An antibody loop that meets both a helix and a flexible loop faces two chemical problems at once. The helix here mixes charged and hydrophobic side chains, while the glycine-rich loop offers backbone polar groups and a phenylalanine ring. The target is a bacterial TfoX N-terminal domain-containing protein, and the binder is a nanobody. All structures and outcomes below are model predictions, untested by experiment.

Target sequence: MTSDERYAELVKAYLIQPGVSQEGRGFGASSLRVGGRIFAMLSSSGQFVVKLPGRRVKELIASGDGDRFDPRGGRPLKEWLALRDSSSQDWDALTREALEFVRSNSS

Starting nanobody: QVQLQESGGGLVEAGGSLRLSCLGSGLLSSYNQAGWFRQAPGKEREFVASIRWITGSTNYADSVKGRFTISRDNAKNTVYLQMSSLKPEDTAVYYCAGRSYSGGAVWGQGTQVTVSS

The predicted pose of the binder on its target:
């Protein structure tokens, strides 16, 4: 199963959740949003990217599961994890963590 | 890899209507979005309309809002662009595009639309 196919399954599963959308203008927005804020996406290189607390990102880096997301090759983002292709992490579990994190910060 | 084939272009008088079709060789429903772009001579290719396959949610360039309608038919693996109230400014080669979830794009070869005054 390709990264695109895996992510498409997440999109189908999460669009039924309250407040979750793929809102965006133009021809390109593929990120999942809750309350207008992104919590998961697929990068241009096909990496699965999720928004997580900085402590959780550090843990996943230390275990060899990912790197900080660096979309422009400049400043890596502290609360964004890009999952390595070699990782055995469950994408659905990470997506649930990300959704909860972003929802809790919207208050 | 999906291949895209546009049809329905042609010559039409100002105020007229045309329907463009875009048939995919593989399932377009595996793509995040499908859309239409256009390019007039000497100009950059510009966005016209898009549709999300899962939700059916649409987006339009300001220049075509209210005149053009994008739709999809999963059973026919086809995306349509219904164009009405056509203006000479709409004259262009119209391209169908598919956008994957990772952002990669596939393009059709284009179909000419010419709107005479």
């Amino acid at each position: 199963m390709t990264s695109d196919e895996r992510y498409a399954e997440l999109v189908k599963a999460y669009l039924i959740q309250p407040g979750v959308s793929q809102e965006g203008r133009g021809f390109g927005a593929s990120s999942l949003r809750v309350g207008g804020r992104i919590f998961a996406m697929l990068s241009s290189s096909g990496q699965f990217v999720v928004k997580l607390p900085g402590r959780r990102v550090k843990e996943l880096i230390a275990s060899g599961d990912g790197d900080r997301f660096d979309p422009r090759g400049g400043r890596p983002l502290k609360e964004w994890l890009a999952l390595r292709d070699s990782s055995s992490q469950d994408w659905d579990a990470l997506t649930r963590e990300a959704l909860e994190f972003v929802r809790s910060n919207s208050s | 890899q999906v291949q895209l084939q546009e049809s329905g272009g042609g010559l039409v008088e100002a105020g007229g209507s045309l329907r463009l079709s875009c048939l995919g060789s593989g399932l377009l429903s595996s793509y995040n979005q499908a859309g239409w772009f256009r390019q007039a001579p000497g100009k950059e290719r510009e966005f016209v309309a898009s549709i999300r396959w899962i939700t059916g949610s649409t987006n339009y360039a300001d220049s075509v809002k209210g005149r053009f309608t994008i739709s999809r038919d999963n059973a026919k693996n086809t995306v349509y662009l219904q164009m009405s109230s056509l203006k000479p400014e709409d004259t262009a080669v119209y391209y169908c595009a598919g956008r994957s979830y990772s952002g990669g794009a596939v393009w059709g070869q284009g179909t000419q639309v010419t709107v005479s005054s």

Residues are numbered sequentially along each chain, without an antibody numbering scheme. At the start, the binder's Gln33, Phe37, Ser50, Ala97 and Arg99 surround target Phe27. In the binder's third complementarity-determining region (CDR3), residues 100 to 102 hydrogen-bond to target Asp4, and Tyr101 lies along the helix. Each candidate is made from the baseline, the best design so far, and compared with it. Mutations always refer to the binder.

In the Ile54 to Tyr candidate, predicted recognition of the target improves. This CDR2 side chain shifts its packing from target Val11 and Lys12 to Lys12 and Leu15, farther along the helix. A broad ring plausibly suits the hydrocarbon portions of both residues. Although binder Asn32 loses its hydrogen bond to target Gln22, the candidate becomes the baseline.

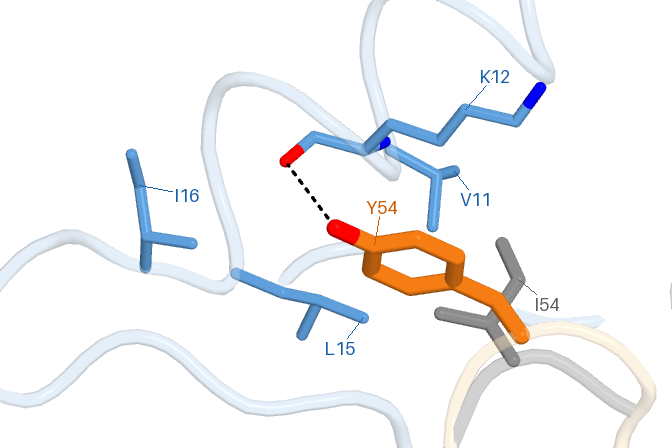
Ile54 to Tyr near target Val11, Lys12 and Leu15, with the old side chain gray, the new one orange and target residues blue. Each close-up shows one of several predicted models, with close polar atoms joined by dashes; only those that persist from model to model count as bonds in the text.

Changing Ser102 to Asp severely impairs predicted binding. The CDR3 serine hydrogen-bonds to target Asp4 through both backbone and side chain, and rests against target Leu42. The candidate has no reliable pose, probably because a hydroxyl donor has given way to a carboxylate that repels Asp4.

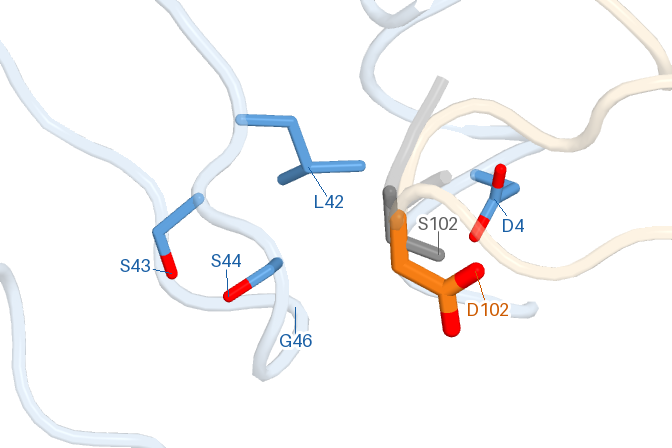
Ser102 to Asp, overlaid on the baseline pose, near target Asp4 and Leu42.

Per the model, combining Arg52 to Asn, Tyr54 to Ile, Ser100 to Gly and Tyr101 to Phe greatly weakens recognition. These mutations remove the arginine that bonds to the backbone of target Glu23, the newly gained tyrosine, the serine hydroxyl that bonds to target Asp4, and the hydroxyl of the ring lying on the helix. No dependable complex emerges, and the individual effects cannot be separated.

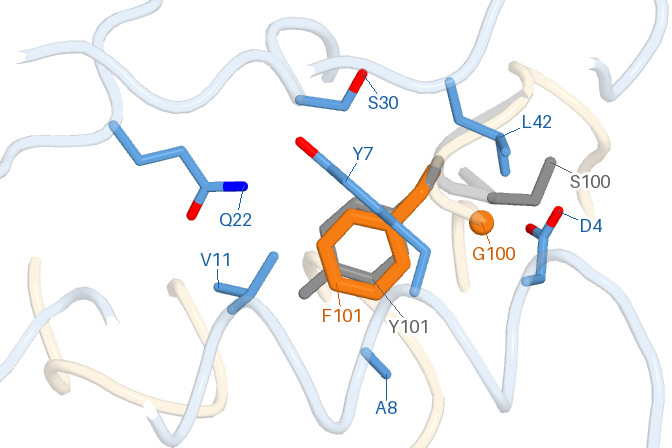
Tyr101 to Phe and Ser100 to Gly near target Asp4, Tyr7, Ala8 and Val11.

The Ser30 to Glu mutation seems to hurt predicted binding badly. This CDR1 serine has no steady contact to lose, yet the candidate's placement becomes uncertain. The position lies near target Glu5, so repulsion between like charges is a reasonable inference.

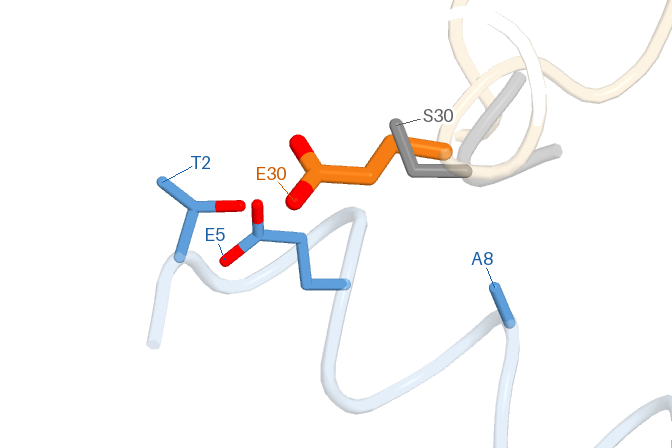
Ser30 to Glu, overlaid on the baseline pose, near target Glu5 and Ala8.

Together, Gly35 to Phe, Ser100 to Tyr, Tyr101 to Asp and Ser102 to Leu count as a heavy loss for predicted binding. The candidate adds bulk beside target Phe27 and replaces the whole segment that holds target Asp4, exchanging the ring on target Tyr7, Ala8 and Val11 for a negative charge. Any of these could explain why the model finds no convincing pose.

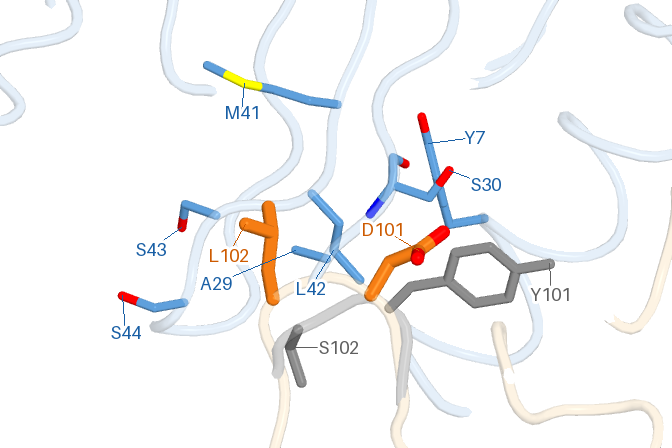
Tyr101 to Asp and Ser102 to Leu, overlaid on the baseline pose, near target Tyr7, Ser30 and Leu42.

Carrying Asn32 to Ile and Arg99 to Met, the binder is predicted to bind far less well. Asn32 only grazes the target loop, whereas Arg99 lies against target Phe27 and Gly28 and hydrogen-bonds to the Phe27 backbone. Methionine lacks that donor, and isoleucine adds a branch beside the loop. Either may contribute to the uncertain pose.

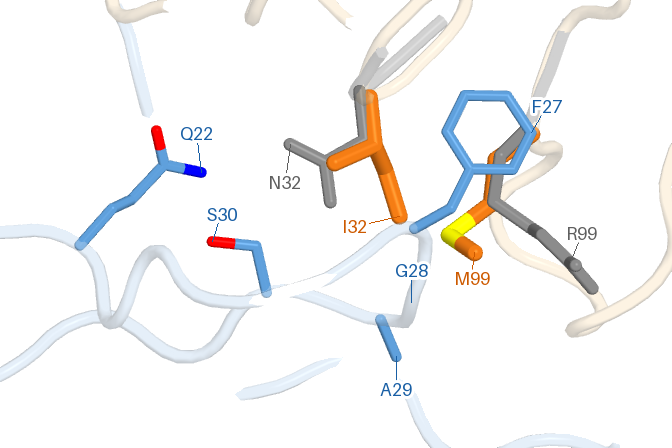
Arg99 to Met and Asn32 to Ile, overlaid on the baseline pose, near target Phe27, Gly28 and Ala29.

In the Ser102 to Glu candidate, computed recognition is much poorer than in the baseline. Like aspartate, glutamate cannot replace the serine as a donor to target Asp4 and brings a like charge close to it. The longer side chain does not restore a credible complex.

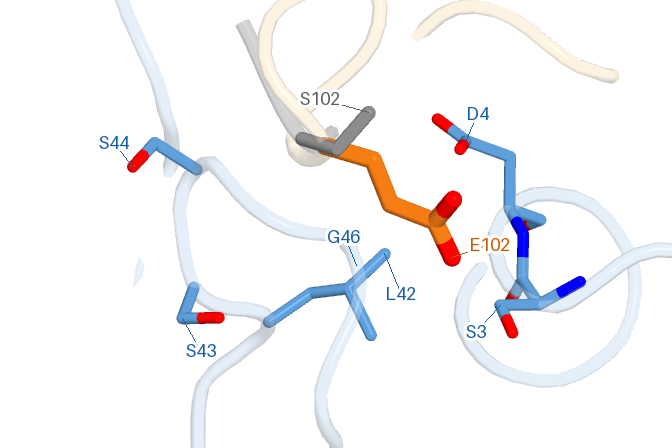
Ser102 to Glu, overlaid on the baseline pose, near target Asp4 and Leu42.

When Tyr101 is changed to His, a large predicted impairment follows. The tyrosine covers target Tyr7, Ala8 and Val11 while its backbone bonds to target Asp4. Histidine is smaller and more polar, so it probably covers this hydrophobic patch poorly, and the model no longer settles on a pose.

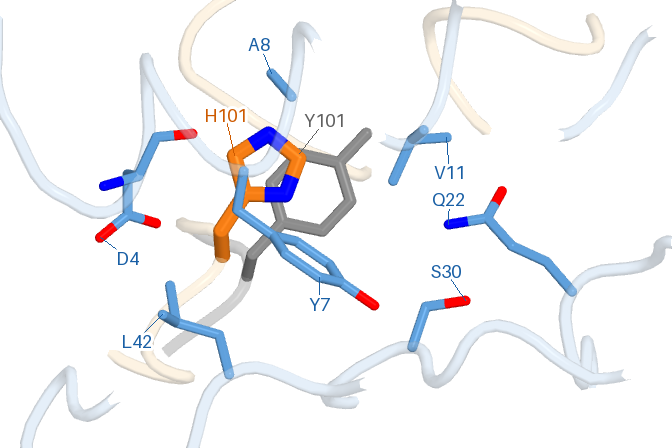
Tyr101 to His, overlaid on the baseline pose, near target Tyr7, Ala8 and Val11.

According to the model, Ser30 to Gly with Asn32 to Trp sharply reduces recognition. Neither original residue has a firm contact, and the candidate yields no trustworthy geometry. Tryptophan may crowd the target loop around Gly28 and Ala29, or glycine may loosen CDR1.

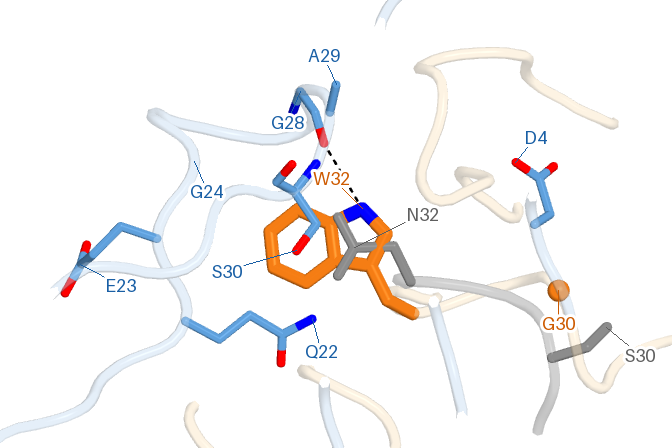
Asn32 to Trp and Ser30 to Gly near target Gln22, Gly28 and Ala29.

The combination of Asn32 to Ser, Thr55 to Val, Ala97 to Ser and Ser102 to Thr appears to harm predicted binding greatly. Asn32 and Thr55 make only glancing contacts, but Ala97 sits against target Phe27 and Ser102 bonds to target Asp4. Mutations that look modest thus disturb both regions, leaving no reliable pose and no single identifiable cause.

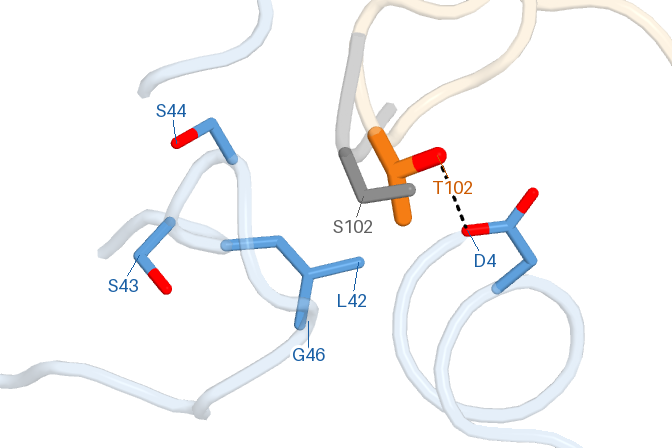
Ser102 to Thr, one of the combined mutations, near target Asp4 and Leu42.

On its own, Ser102 to Thr rates as a major loss for predicted binding. Threonine keeps the hydroxyl, yet the complex becomes uncertain. Its added methyl may crowd the space by target Leu42 or turn the hydroxyl away from target Asp4. Shape therefore seems to matter here as well as charge, and this mutation could suffice to explain the preceding result.

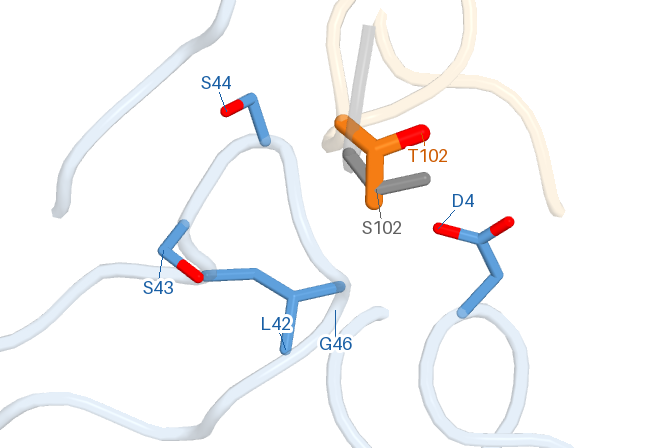
Ser102 to Thr near target Asp4, Leu42 and Ser43.

With Gly35 to Tyr, the binder is expected to bind less well than the baseline. The glycine, at the end of CDR1, just brushes target Phe27. Its lack of a side chain may leave room for that ring, room which tyrosine would occupy. The model cannot place this candidate with confidence.

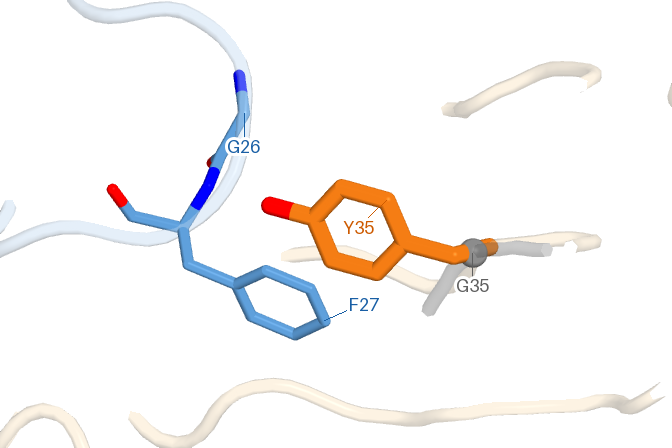
Gly35 to Tyr near target Gly26 and Phe27.

In the candidate pairing Tyr54 to Phe with Ser102 to Asp, predicted recognition is far poorer. Phenylalanine retains a ring that could meet target Lys12 and Leu15, but aspartate again faces target Asp4. Because the aspartate alone already unsettles the pose, the same result here says little about the Tyr54 hydroxyl.

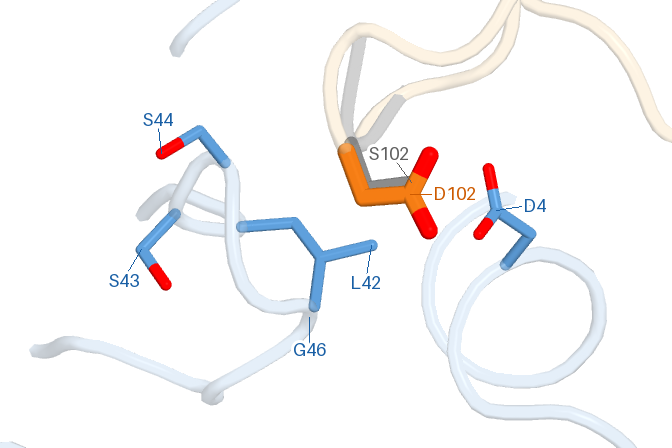
Ser102 to Asp, overlaid on the baseline pose, near target Asp4, Leu42 and Ser44.

Introducing Thr55 to Leu and Arg99 to Phe brings a steep fall in predicted binding. Thr55 lies only lightly against target Leu15 and Gln22. Phenylalanine at 99, like methionine earlier, cannot reproduce the arginine's bond to the target Phe27 backbone. That may explain the unresolved pose, although neither replacement is examined alone.

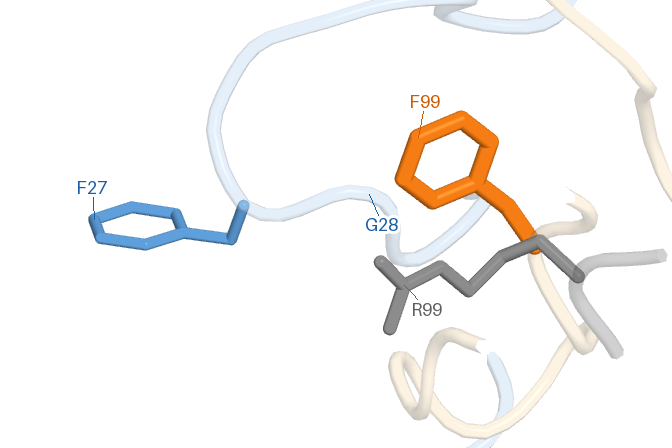
Arg99 to Phe near target Phe27 and Gly28.

Per the model, Ser30 to Tyr with Asn32 to Ala greatly enhances recognition. Where serine had no steady partner, tyrosine lies against target Glu5 and Ala8, and the alanine settles against target Ala29. Binder Arg52 also gains packing and a salt bridge with target Glu23, and a hydrogen bond to the target Gly24 backbone. A ring that reaches the helix and a small residue that lets the loop approach seem complementary, though their shares are unknown. This candidate becomes the baseline.

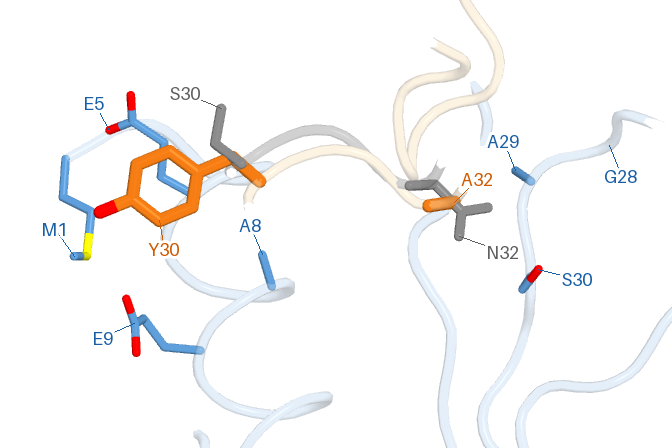
Asn32 to Ala and Ser30 to Tyr near target Glu5, Ala8 and Ala29.

The pair Tyr30 to Ile and Arg99 to Lys seems to hurt predicted binding. Isoleucine only skims the helix that tyrosine covered. Lysine still lies against target Phe27 and Gly28 but loses the backbone hydrogen bond, so positive charge alone does not reproduce arginine's contacts. Binder Ser102 also loses a hydrogen bond to target Asp4.

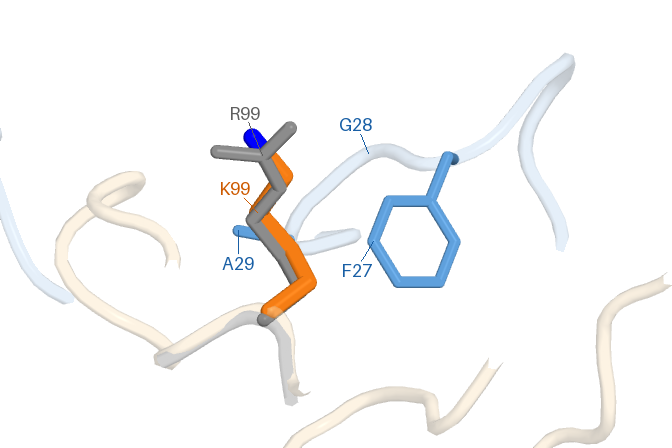
Arg99 to Lys near target Phe27, Gly28 and Ala29.

Gly98 to Ala with Ser102 to Ile amounts to a large loss for predicted binding. Residue 98 remains in marginal contact with target Phe27. Isoleucine packs against target Asp4, Leu42 and Gly46 and bonds to Asp4 through its backbone, but it has no hydroxyl to offer. Binder Arg52 also loses its salt bridge to target Glu23. The added hydrophobic contact apparently fails to repay these polar losses.

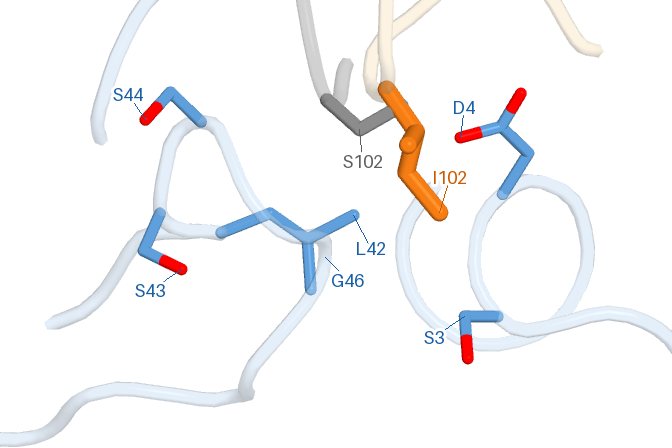
Ser102 to Ile near target Asp4, Leu42 and Gly46.

Carrying Ala34 to Val, Thr55 to Ser, Ser100 to Trp and Ala105 to Thr, the binder improves in predicted binding. Tryptophan packs against target Asp4, which the serine only brushed in this baseline. Val34 and Thr105 touch target Phe27 lightly, while Ser55 gives up packing on target Leu15. Binder Arg52 loses its packing and salt bridge with target Glu23 and a bond to the target Gln22 backbone. The tryptophan contact is the clearest gain, but no mutation can be credited individually. All four are retained.

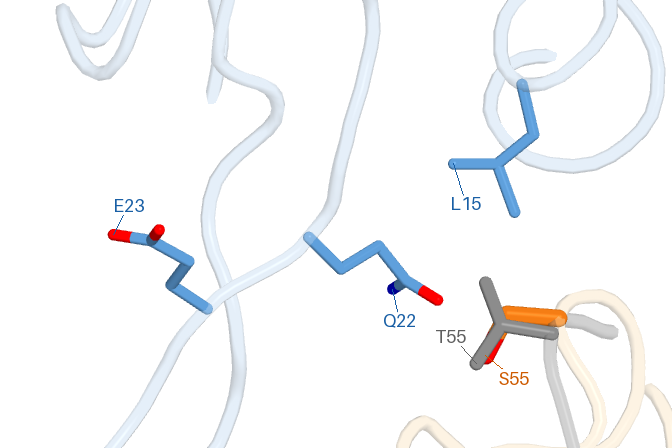
Thr55 to Ser near target Leu15, Gln22 and Glu23.

This last candidate is the best overall, with a confidently modelled interface and far better predicted binding than the starting nanobody. It carries Tyr30, Ala32, Val34, Tyr54, Ser55, Trp100 and Thr105.

Final nanobody: QVQLQESGGGLVEAGGSLRLSCLGSGLLSYYAQVGWFRQAPGKEREFVASIRWYSGSTNYADSVKGRFTISRDNAKNTVYLQMSSLKPEDTAVYYCAGRWYSGGTVWGQGTQVTVSS

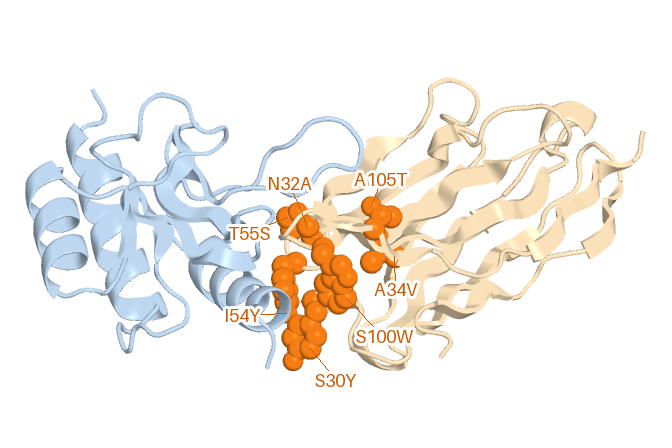
The whole final complex, with the target pale blue, the binder pale orange and side chains that differ from the start as orange spheres.

The predictions favor a binder that holds both the helix and the loop. On the helix, they favor aromatic side chains: binder Tyr101 over target Tyr7, Ala8 and Val11, and Tyr54 against target Lys12. Binder Tyr30 on target Glu5 and Ala8, and Trp100 on target Asp4, fit this pattern, although each arrives with other mutations. Target Asp4 calls for hydrogen bonds from the CDR3 backbone and from a small, unbranched hydroxyl side chain, that of Ser102.

On the loop, the favored design surrounds target Phe27 with binder Gln33, Phe37, Ser50, Ala97 and Arg99, with Gln33 bonding to the backbone of target Gly26 and Gly28. It keeps a small residue at binder position 32, against target Ala29, and Arg52 against target Gln22, though the salt bridge to Glu23 appears dispensable. The predictions argue against acidic side chains at binder positions 30 and 102, branching at 102, histidine at 101 and a bulky ring at 35. Less directly, they also argue against replacing Arg99.